Mutations in a nanobody modelled against a DUF5611 domain-containing protein

An aspartate on a helix of the target, a DUF5611 domain-containing protein, lay where the CDR1 and CDR3 loops of a 121-residue nanobody met its surface. The structures and binding outcomes described here were all computed, and none was measured.

Target sequence: MQEYKLKRGFKPETDRIHECLKEAFPSEIKEEDGKFVTSYGVLSKITVWIEGKKLAVDTESDTSMTDDELILDSNKRFRDFLYAATGYTAKERLKQAKKEVSK

Starting nanobody: EVQLVESGGGVVQPGGSLRLSCAASGFTFSKAIMYWYRQAAGIERELIARITSSGTIDYVDSVKGRFTISRDNSENTMYLQMNSLRAEDTGLYYCAKPSPRMVHDGVSFIWGQGTLVTVSS

In silico complex, binder last:
């Protein structure tokens, strides 16, 4: 599980996160226990929810996947989702994560 | 199970040539997307070239026209022909392929151990 900061103007609202997930992945989205659940390609399960003022994400991968094109596409769609939902680029999110563990 | 083994590195003079090989096992090589990376001392690994399963090739600008990536699916081997070598090409050369493991925001790779290329006069 990972938590992501939301950029100013990117509100911690479940309807907005649902739409971001819907735009990034072509798969059906289920709502389970206040969380949104879907899957795509190498990502056998993607669970997203709002935790306080942050986006929470949990993922499971199909480690038997051998289709490199699908692996790469799955990763691209996940990065697109995070950008749409958080407003931060992958580089910015990596800097944030490094700050959290640099102690 | 997945193994990537680089070979063909060595010491050459500027302007020289080397041919690197990446022997692959433990996966269906003909369906894989294969990469060459290099790492000079004190810096992070740098993408050099990529070849898809359909044969689409991409190079970074610094090696275009000098390096040629290729693959032989019948031998489960990828190659890097390096011509007109320069001192800045010195480094440890790795082959890589995508991994199905999710890591943060980036594509996870499976790496070989690397083969050393030294270009010195």
């Amino acid at each position: 599980m990972q938590e992501y900061k939301l950029k100013r103007g990117f509100k911690p609202e479940t309807d907005r996160i649902h739409e971001c997930l819907k735009e990034a992945f072509p798969s059906e989205i289920k709502e389970e226990d206040g969380k949104f659940v879907t899957s795509y390609g190498v990502l056998s399960k993607i669970t997203v929810w709002i935790e306080g003022k942050k986006l929470a994400v949990d993922t499971e991968s199909d480690t038997s996947m051998t289709d490199d094109e699908l692996i790469l596409d799955s990763n691209k769609r996940f990065r697109d989702f995070l950008y749409a939902a958080t407003g931060y680029t992958a580089k910015e999110r990596l800097k944030q994560a490094k700050k959290e563990v640099s102690k | 199970e997945v193994q990537l083994v680089e070979s063909g590195g060595g010491v050459v003079q500027p302007g020289g040539s080397l041919r690197l090989s990446c022997a692959a096992s433990g996966f269906t090589f003909s369906k894989a997307i294969m990469y060459w990376y290099r790492q000079a001392a004190g810096i992070e690994r740098e993408l050099i070239a990529r070849i898809t399963s359909s044969g689409t090739i991409d190079y970074v600008d610094s090696v275009k026209g000098r390096f040629t990536i290729s693959r032989d699916n019948s031998e489960n081997t990828m190659y890097l022909q390096m011509n007109s070598l320069r001192a800045e090409d010195t480094g440890l050369y790795y082959c890589a392929k995508p991994s199905p493991r999710m890591v943060h925001d980036g594509v996870s790779f499976i790496w070989g151990q690397g083969t050393l290329v030294t270009v010195s006069s």

Numbering is sequential along each chain. The aspartate, target D68, formed a salt bridge with binder K97 and a backbone hydrogen bond with binder I33 of CDR1. In CDR3, P98 lay against target D68 and L72, P100 against T63 and I71, M102 against L43, N75 and F78, and V107 against L72 and N75, while D105 paired with target R93. Each round mutated the template, meaning the best design so far.

Round 1. The predicted effect of A32→S and I57→T on affinity was negligible. Binder position 32, in CDR1, only grazed target D68 as either alanine or serine, and position 57, in CDR2, made no lasting contact with either side chain. These small polar residues probably lay too far toward the periphery to matter. The starting design remained the template.

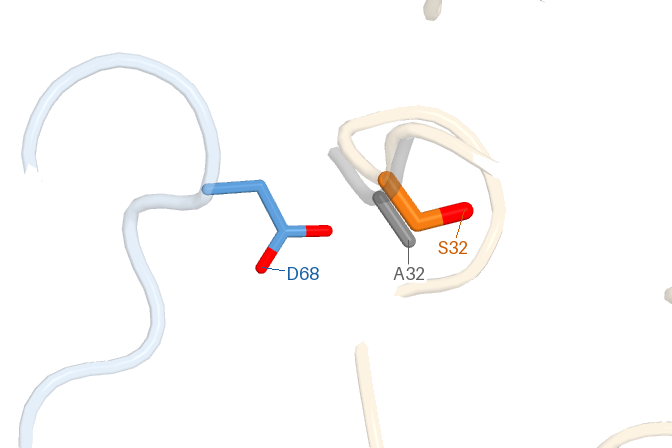
Binder A32→S beside target D68, with the old side chain in gray, the new one in orange and the target residue in blue. Dashes in these pictures mark polar contacts in a single prediction; the text follows the consensus of the predictions, so the two can differ.

Round 2. Modelled engagement of the target by the K97→R, P98→M variant waned. Arginine preserved the salt bridge to target D68, and methionine added target I71 to the proline's contacts. Further along CDR3, however, P100 lost target I71 and V107 lost target L72. The larger side chains may have shifted the loop, although neither could be blamed individually. Both were discarded.

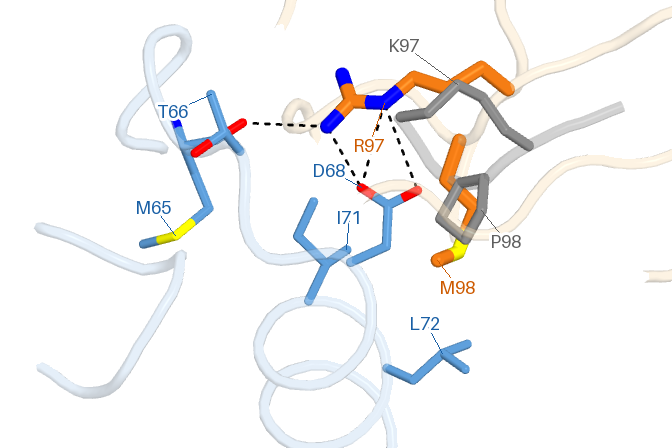
Binder K97→R and P98→M with target M65, T66, D68, I71 and L72.

Round 3. The main finding for S53→N with P100→Y was that the pair greatly weakened the predicted interaction. In the template, S53 of CDR2 had skimmed target E69 and P100 had rested on target T63 and I71. The variant could not be placed reliably on the target. An aromatic ring may have been too bulky for the proline's site, but the mutations were not separated, and neither was kept.

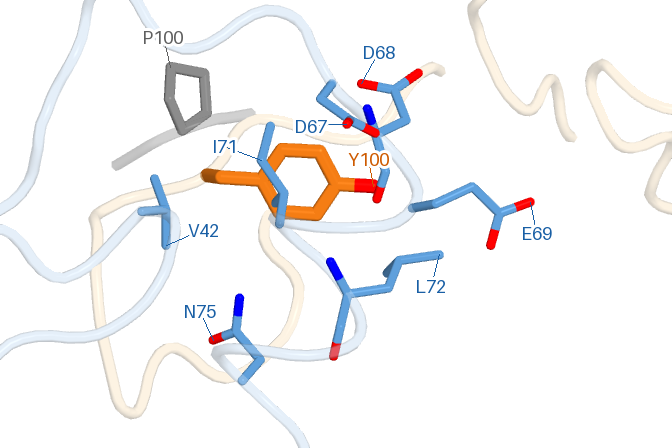
Binder P100→Y, laid onto the template's pose, with target V42, D67, D68, E69, I71, L72 and N75.

Round 4. Bearing S99→T, the binder was predicted to bind less strongly. Serine and threonine at this CDR3 position both made only glancing contact with target I71, so the contacts did not explain the decline. The template retained its serine.

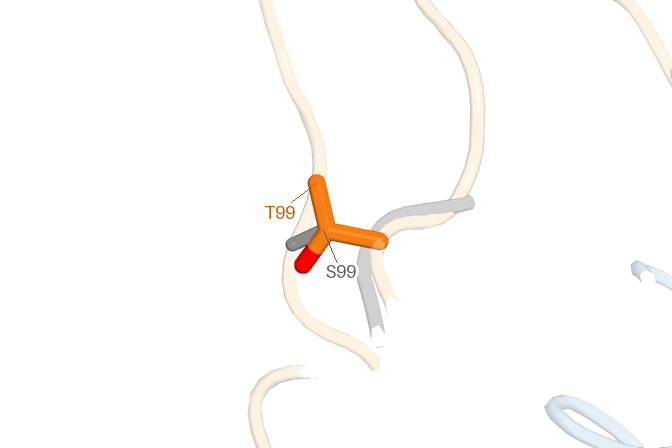
Binder S99→T, with no target residue near enough to be drawn.

Round 5. For P98→V with V103→G, essentially no effect on affinity was expected. V98 reached target I71 as well as D68 and L72, while position 103 had no stable target contact before or after. Elsewhere in CDR3, R101 gained contact with target T63 and H104 hydrogen-bonded to target Q2, but P100 lost I71. The gains and loss may have offset one another, and the template stood.

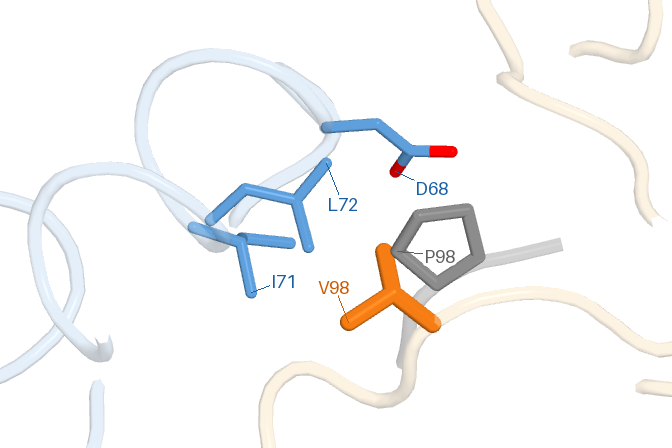
Binder P98→V with target D68, I71 and L72.

Round 6. Computed engagement of the target by the D105→N variant persisted largely unchanged. The neutral amide gave up the salt bridge to target R93 and settled against target L94. Either the charge contributed little in this template or the new contact made up for it. The aspartate was retained.

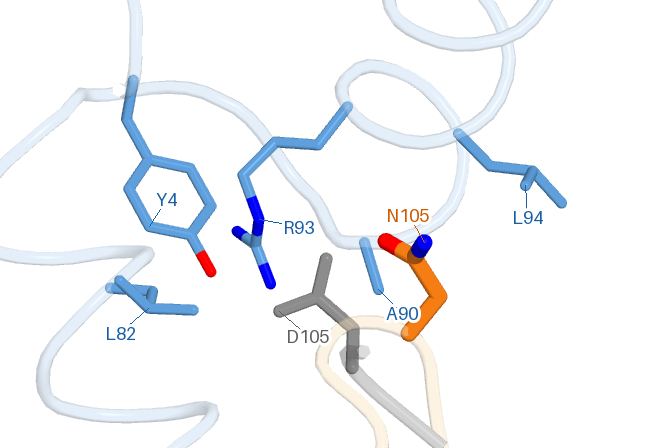
Binder D105→N with target Y4, L82, A90, R93 and L94.

Round 7. The point to note about I33→K was that it severely weakened the modelled interaction. The isoleucine had lain against target D68 and E69 while its backbone bonded to D68, and with lysine no dependable binding arrangement emerged. Although a positive charge might seem suited to these acidic neighbours, the site apparently depended more on the fit of a branched, nonpolar side chain. The mutation was dropped.

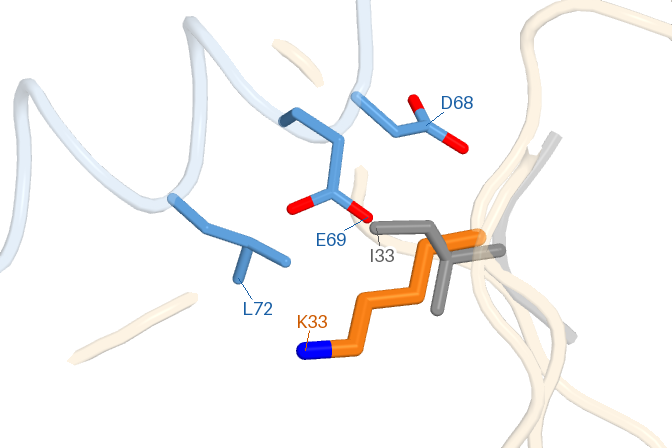
Binder I33→K with target D68, E69 and L72.

Round 8. Carrying A32→R and S99→Y, the binder was expected to bind far less strongly. The original small residues had only brushed target D68 and I71, respectively, and the variant's position on the target was uncertain. Light contact need not imply spare room, and one or both large replacements may have crowded the interface. Neither was adopted.

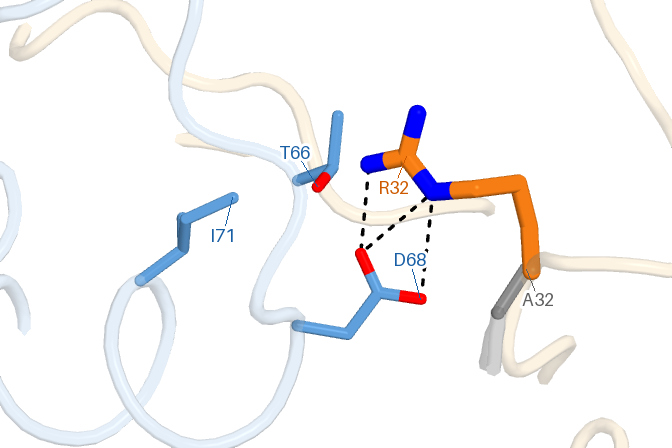
Binder A32→R with target T66, D68 and I71.

Round 9. The computed effect of P98→L and G106→Q on affinity was beneficial. Leucine covered target I71 in addition to D68 and L72, and glutamine lightly touched target R79 and L94 as well as N75. Binder I33 gained contact with target L72, H104 hydrogen-bonded to Q2, and the D105 backbone bonded to N75, whereas P100 lost I71 and V107 lost L72. Leucine plausibly suited this nonpolar helix surface, but the gain could not be assigned to either mutation alone. Both entered the template.

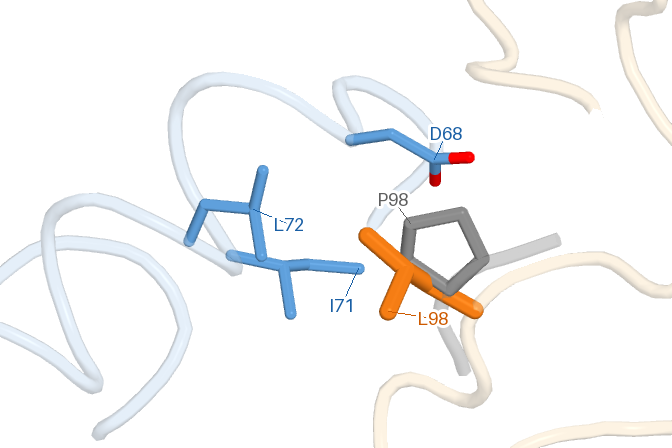
Binder P98→L with target D68, I71 and L72.

Round 10. Predicted engagement of the target by the P100→V, Q106→E variant diminished. Valine kept target T63 and added contact with V42 and a backbone hydrogen bond to S61. Glutamate lay against target L94 but no longer brushed N75 or R79, and binder D105 lost a backbone hydrogen bond to R79. Disturbance around R79 may have outweighed the gains at position 100. The pair was set aside.

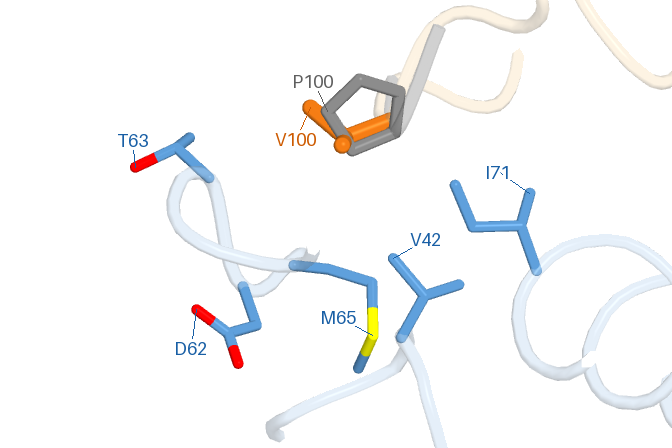
Binder P100→V with target V42, D62, T63, M65 and I71.

Round 11. The main finding for A32→S with M102→L was that the pair strengthened the predicted interaction. Position 32 still only grazed target D68. Leucine at 102 kept target L43 and N75 and exchanged F78 for V42, suggesting that a branched side chain fitted this largely nonpolar patch. The neutral result of round 1, which included A32→S, hinted at the leucine without isolating it. Both mutations were carried forward.

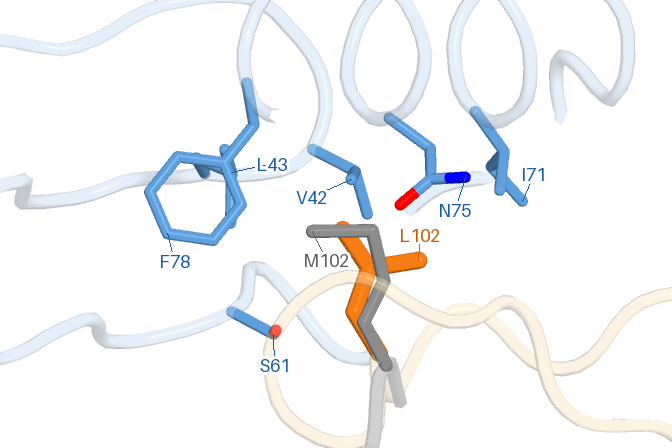
Binder M102→L with target V42, L43, S61, I71, N75 and F78.

Round 12. Bearing D105→T, the binder was modelled as binding much less strongly. In this template the aspartate formed salt bridges with target R79 and R93, made a backbone hydrogen bond to R79, and nestled against F78, R79 and L82. Threonine offered only contact with F78 and a backbone bond to N75, and binder H104 lost its packing against target Q2. Because asparagine had been tolerated in round 6, the loss may have reflected threonine's branched shape or the aspartate's expanded role, rather than charge alone. D105 stayed.

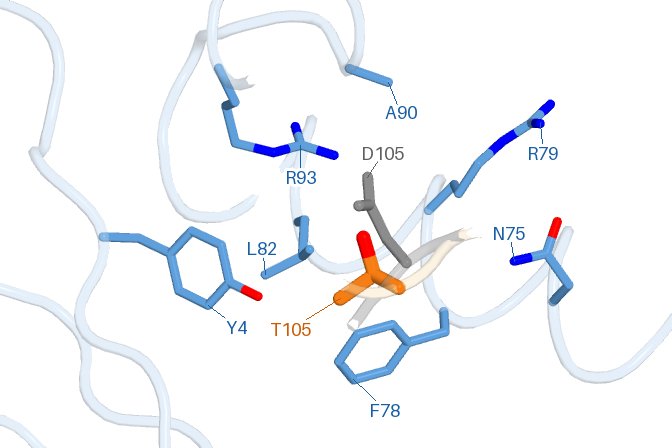
Binder D105→T with target Y4, N75, F78, R79, L82, A90 and R93.

Round 13. The predicted effect of Q106→G and V107→I on affinity was strongly detrimental. Isoleucine added target L72 to its contact with N75, and binder P100 gained a backbone hydrogen bond to target S61. Glycine, however, no longer reached target R79, binder D105 lost both its packing and its backbone bond there, and H104 no longer rested on target Q2. As in round 10, new contacts elsewhere seemed unable to compensate for a looser hold on R79. The template was unchanged.

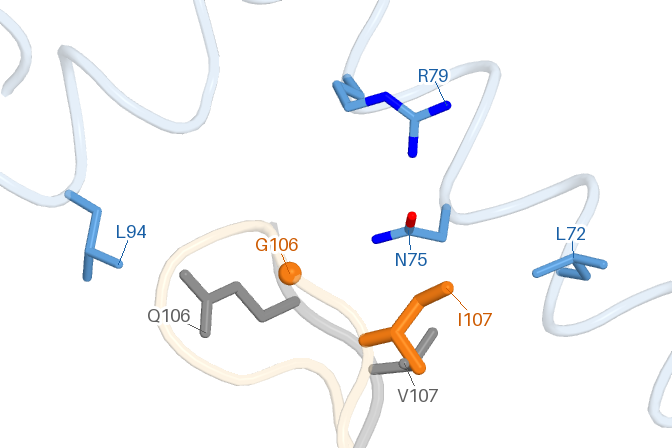
Binder Q106→G and V107→I with target L72, N75, R79 and L94.

Round 14. Modelled engagement of the target by the L98→K variant fell sharply. Lysine kept target L72 but lost D68 and I71, and binder I33 lost its packing against D68, E69 and L72. New contacts from binder F27 and K97 to target T66, and from P100 to V42, suggested a shifted nanobody. A charged group was probably ill suited to the nonpolar surface of I71 and L72. Leucine was retained.

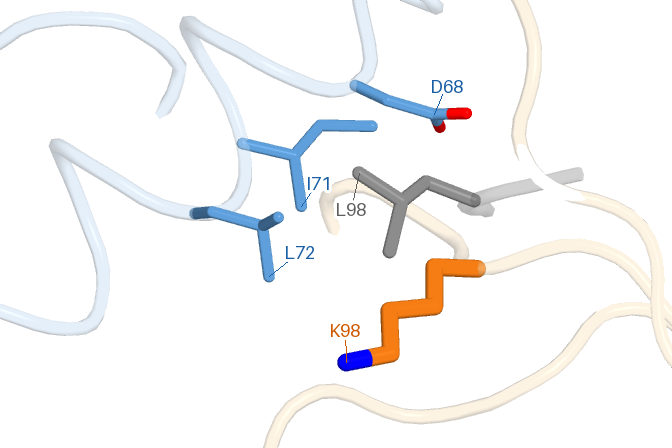
Binder L98→K with target D68, I71 and L72.

Round 15. The point to note about S99→T in this template was that it strengthened the computed interaction. Position 99 still only skimmed target I71, but neighbouring P100 gained contact with target M65. Since the same mutation had been unfavorable in round 4, threonine may have shaped CDR3 usefully only in the presence of the mutations acquired since. It joined the template.

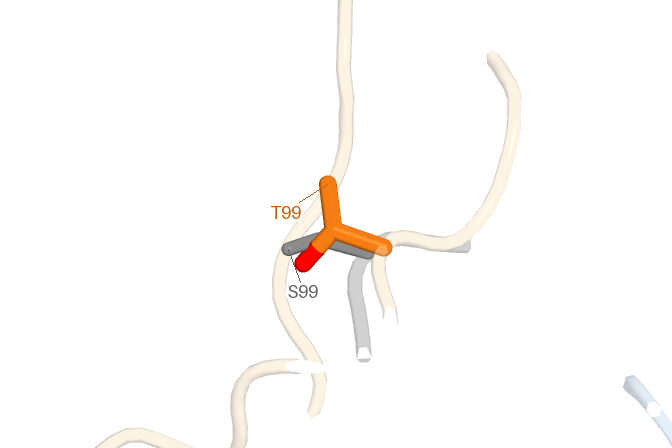
Binder S99→T, with no target residue close enough to appear.

Round 16. Carrying Q106→G alone, the binder was predicted to bind less strongly. The glutamine had by now formed a hydrogen bond with target R79, whereas glycine merely brushed N75. Binder D105 also lost its backbone hydrogen bonds to target N75 and R79. Glutamine therefore appeared both to bond directly and to steady its neighbour, which a flexible glycine would be less able to do. Q106 was kept.

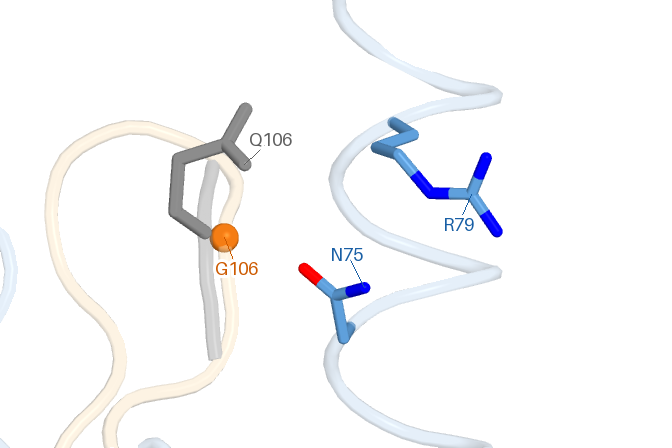
Binder Q106→G with target N75 and R79.

The best design overall was that of round 15, which carried A32→S, P98→L, S99→T, M102→L and G106→Q. It was predicted to be a far better binder than the starting nanobody, and its interface was modelled with confidence.

Final nanobody: EVQLVESGGGVVQPGGSLRLSCAASGFTFSKSIMYWYRQAAGIERELIARITSSGTIDYVDSVKGRFTISRDNSENTMYLQMNSLRAEDTGLYYCAKLTPRLVHDQVSFIWGQGTLVTVSS

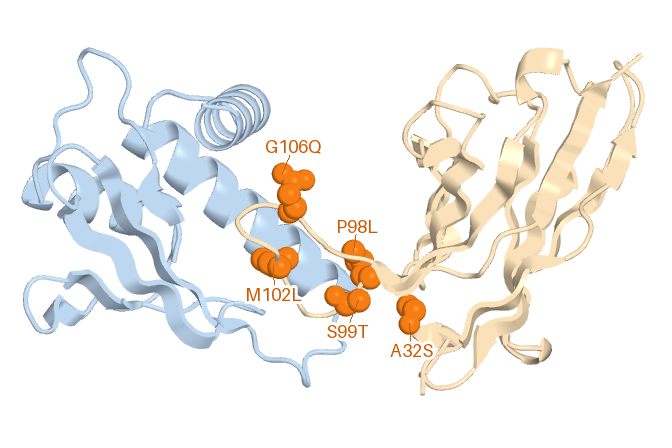
The whole final complex, with the target in pale blue, the binder in pale orange and the side chains that differ from the start as orange spheres.

Taken together, the predictions favored nonpolar side chains at the centre of the interface. Binder I33 lay on target D68 and E69, with a backbone bond to D68, and L98 lay on D68 and L72. P100 rested on target T63 and M65, V107 on N75, and L102 on V42, L43 and N75, with a backbone bond to S61. Beside these, the models favored a polar stretch of CDR3: H104 bonded to target Q2, Q106 bonded to R79, and D105 paired with R93 while its backbone bonded to N75 and R79. Small residues suited binder positions 32 and 99, with threonine at 99 preferred only in the later template.

The predictions disfavored lysine at binder position 33 or 98, despite the acidic target residues nearby, as well as threonine at 105 and glycine in place of Q106. Bulky residues at 32, 99 and 100 were also suspect, although they were tested only in double mutants. Every variant that lost the backbone bond from binder D105 to target R79 was predicted to bind less well, whatever contacts it gained elsewhere.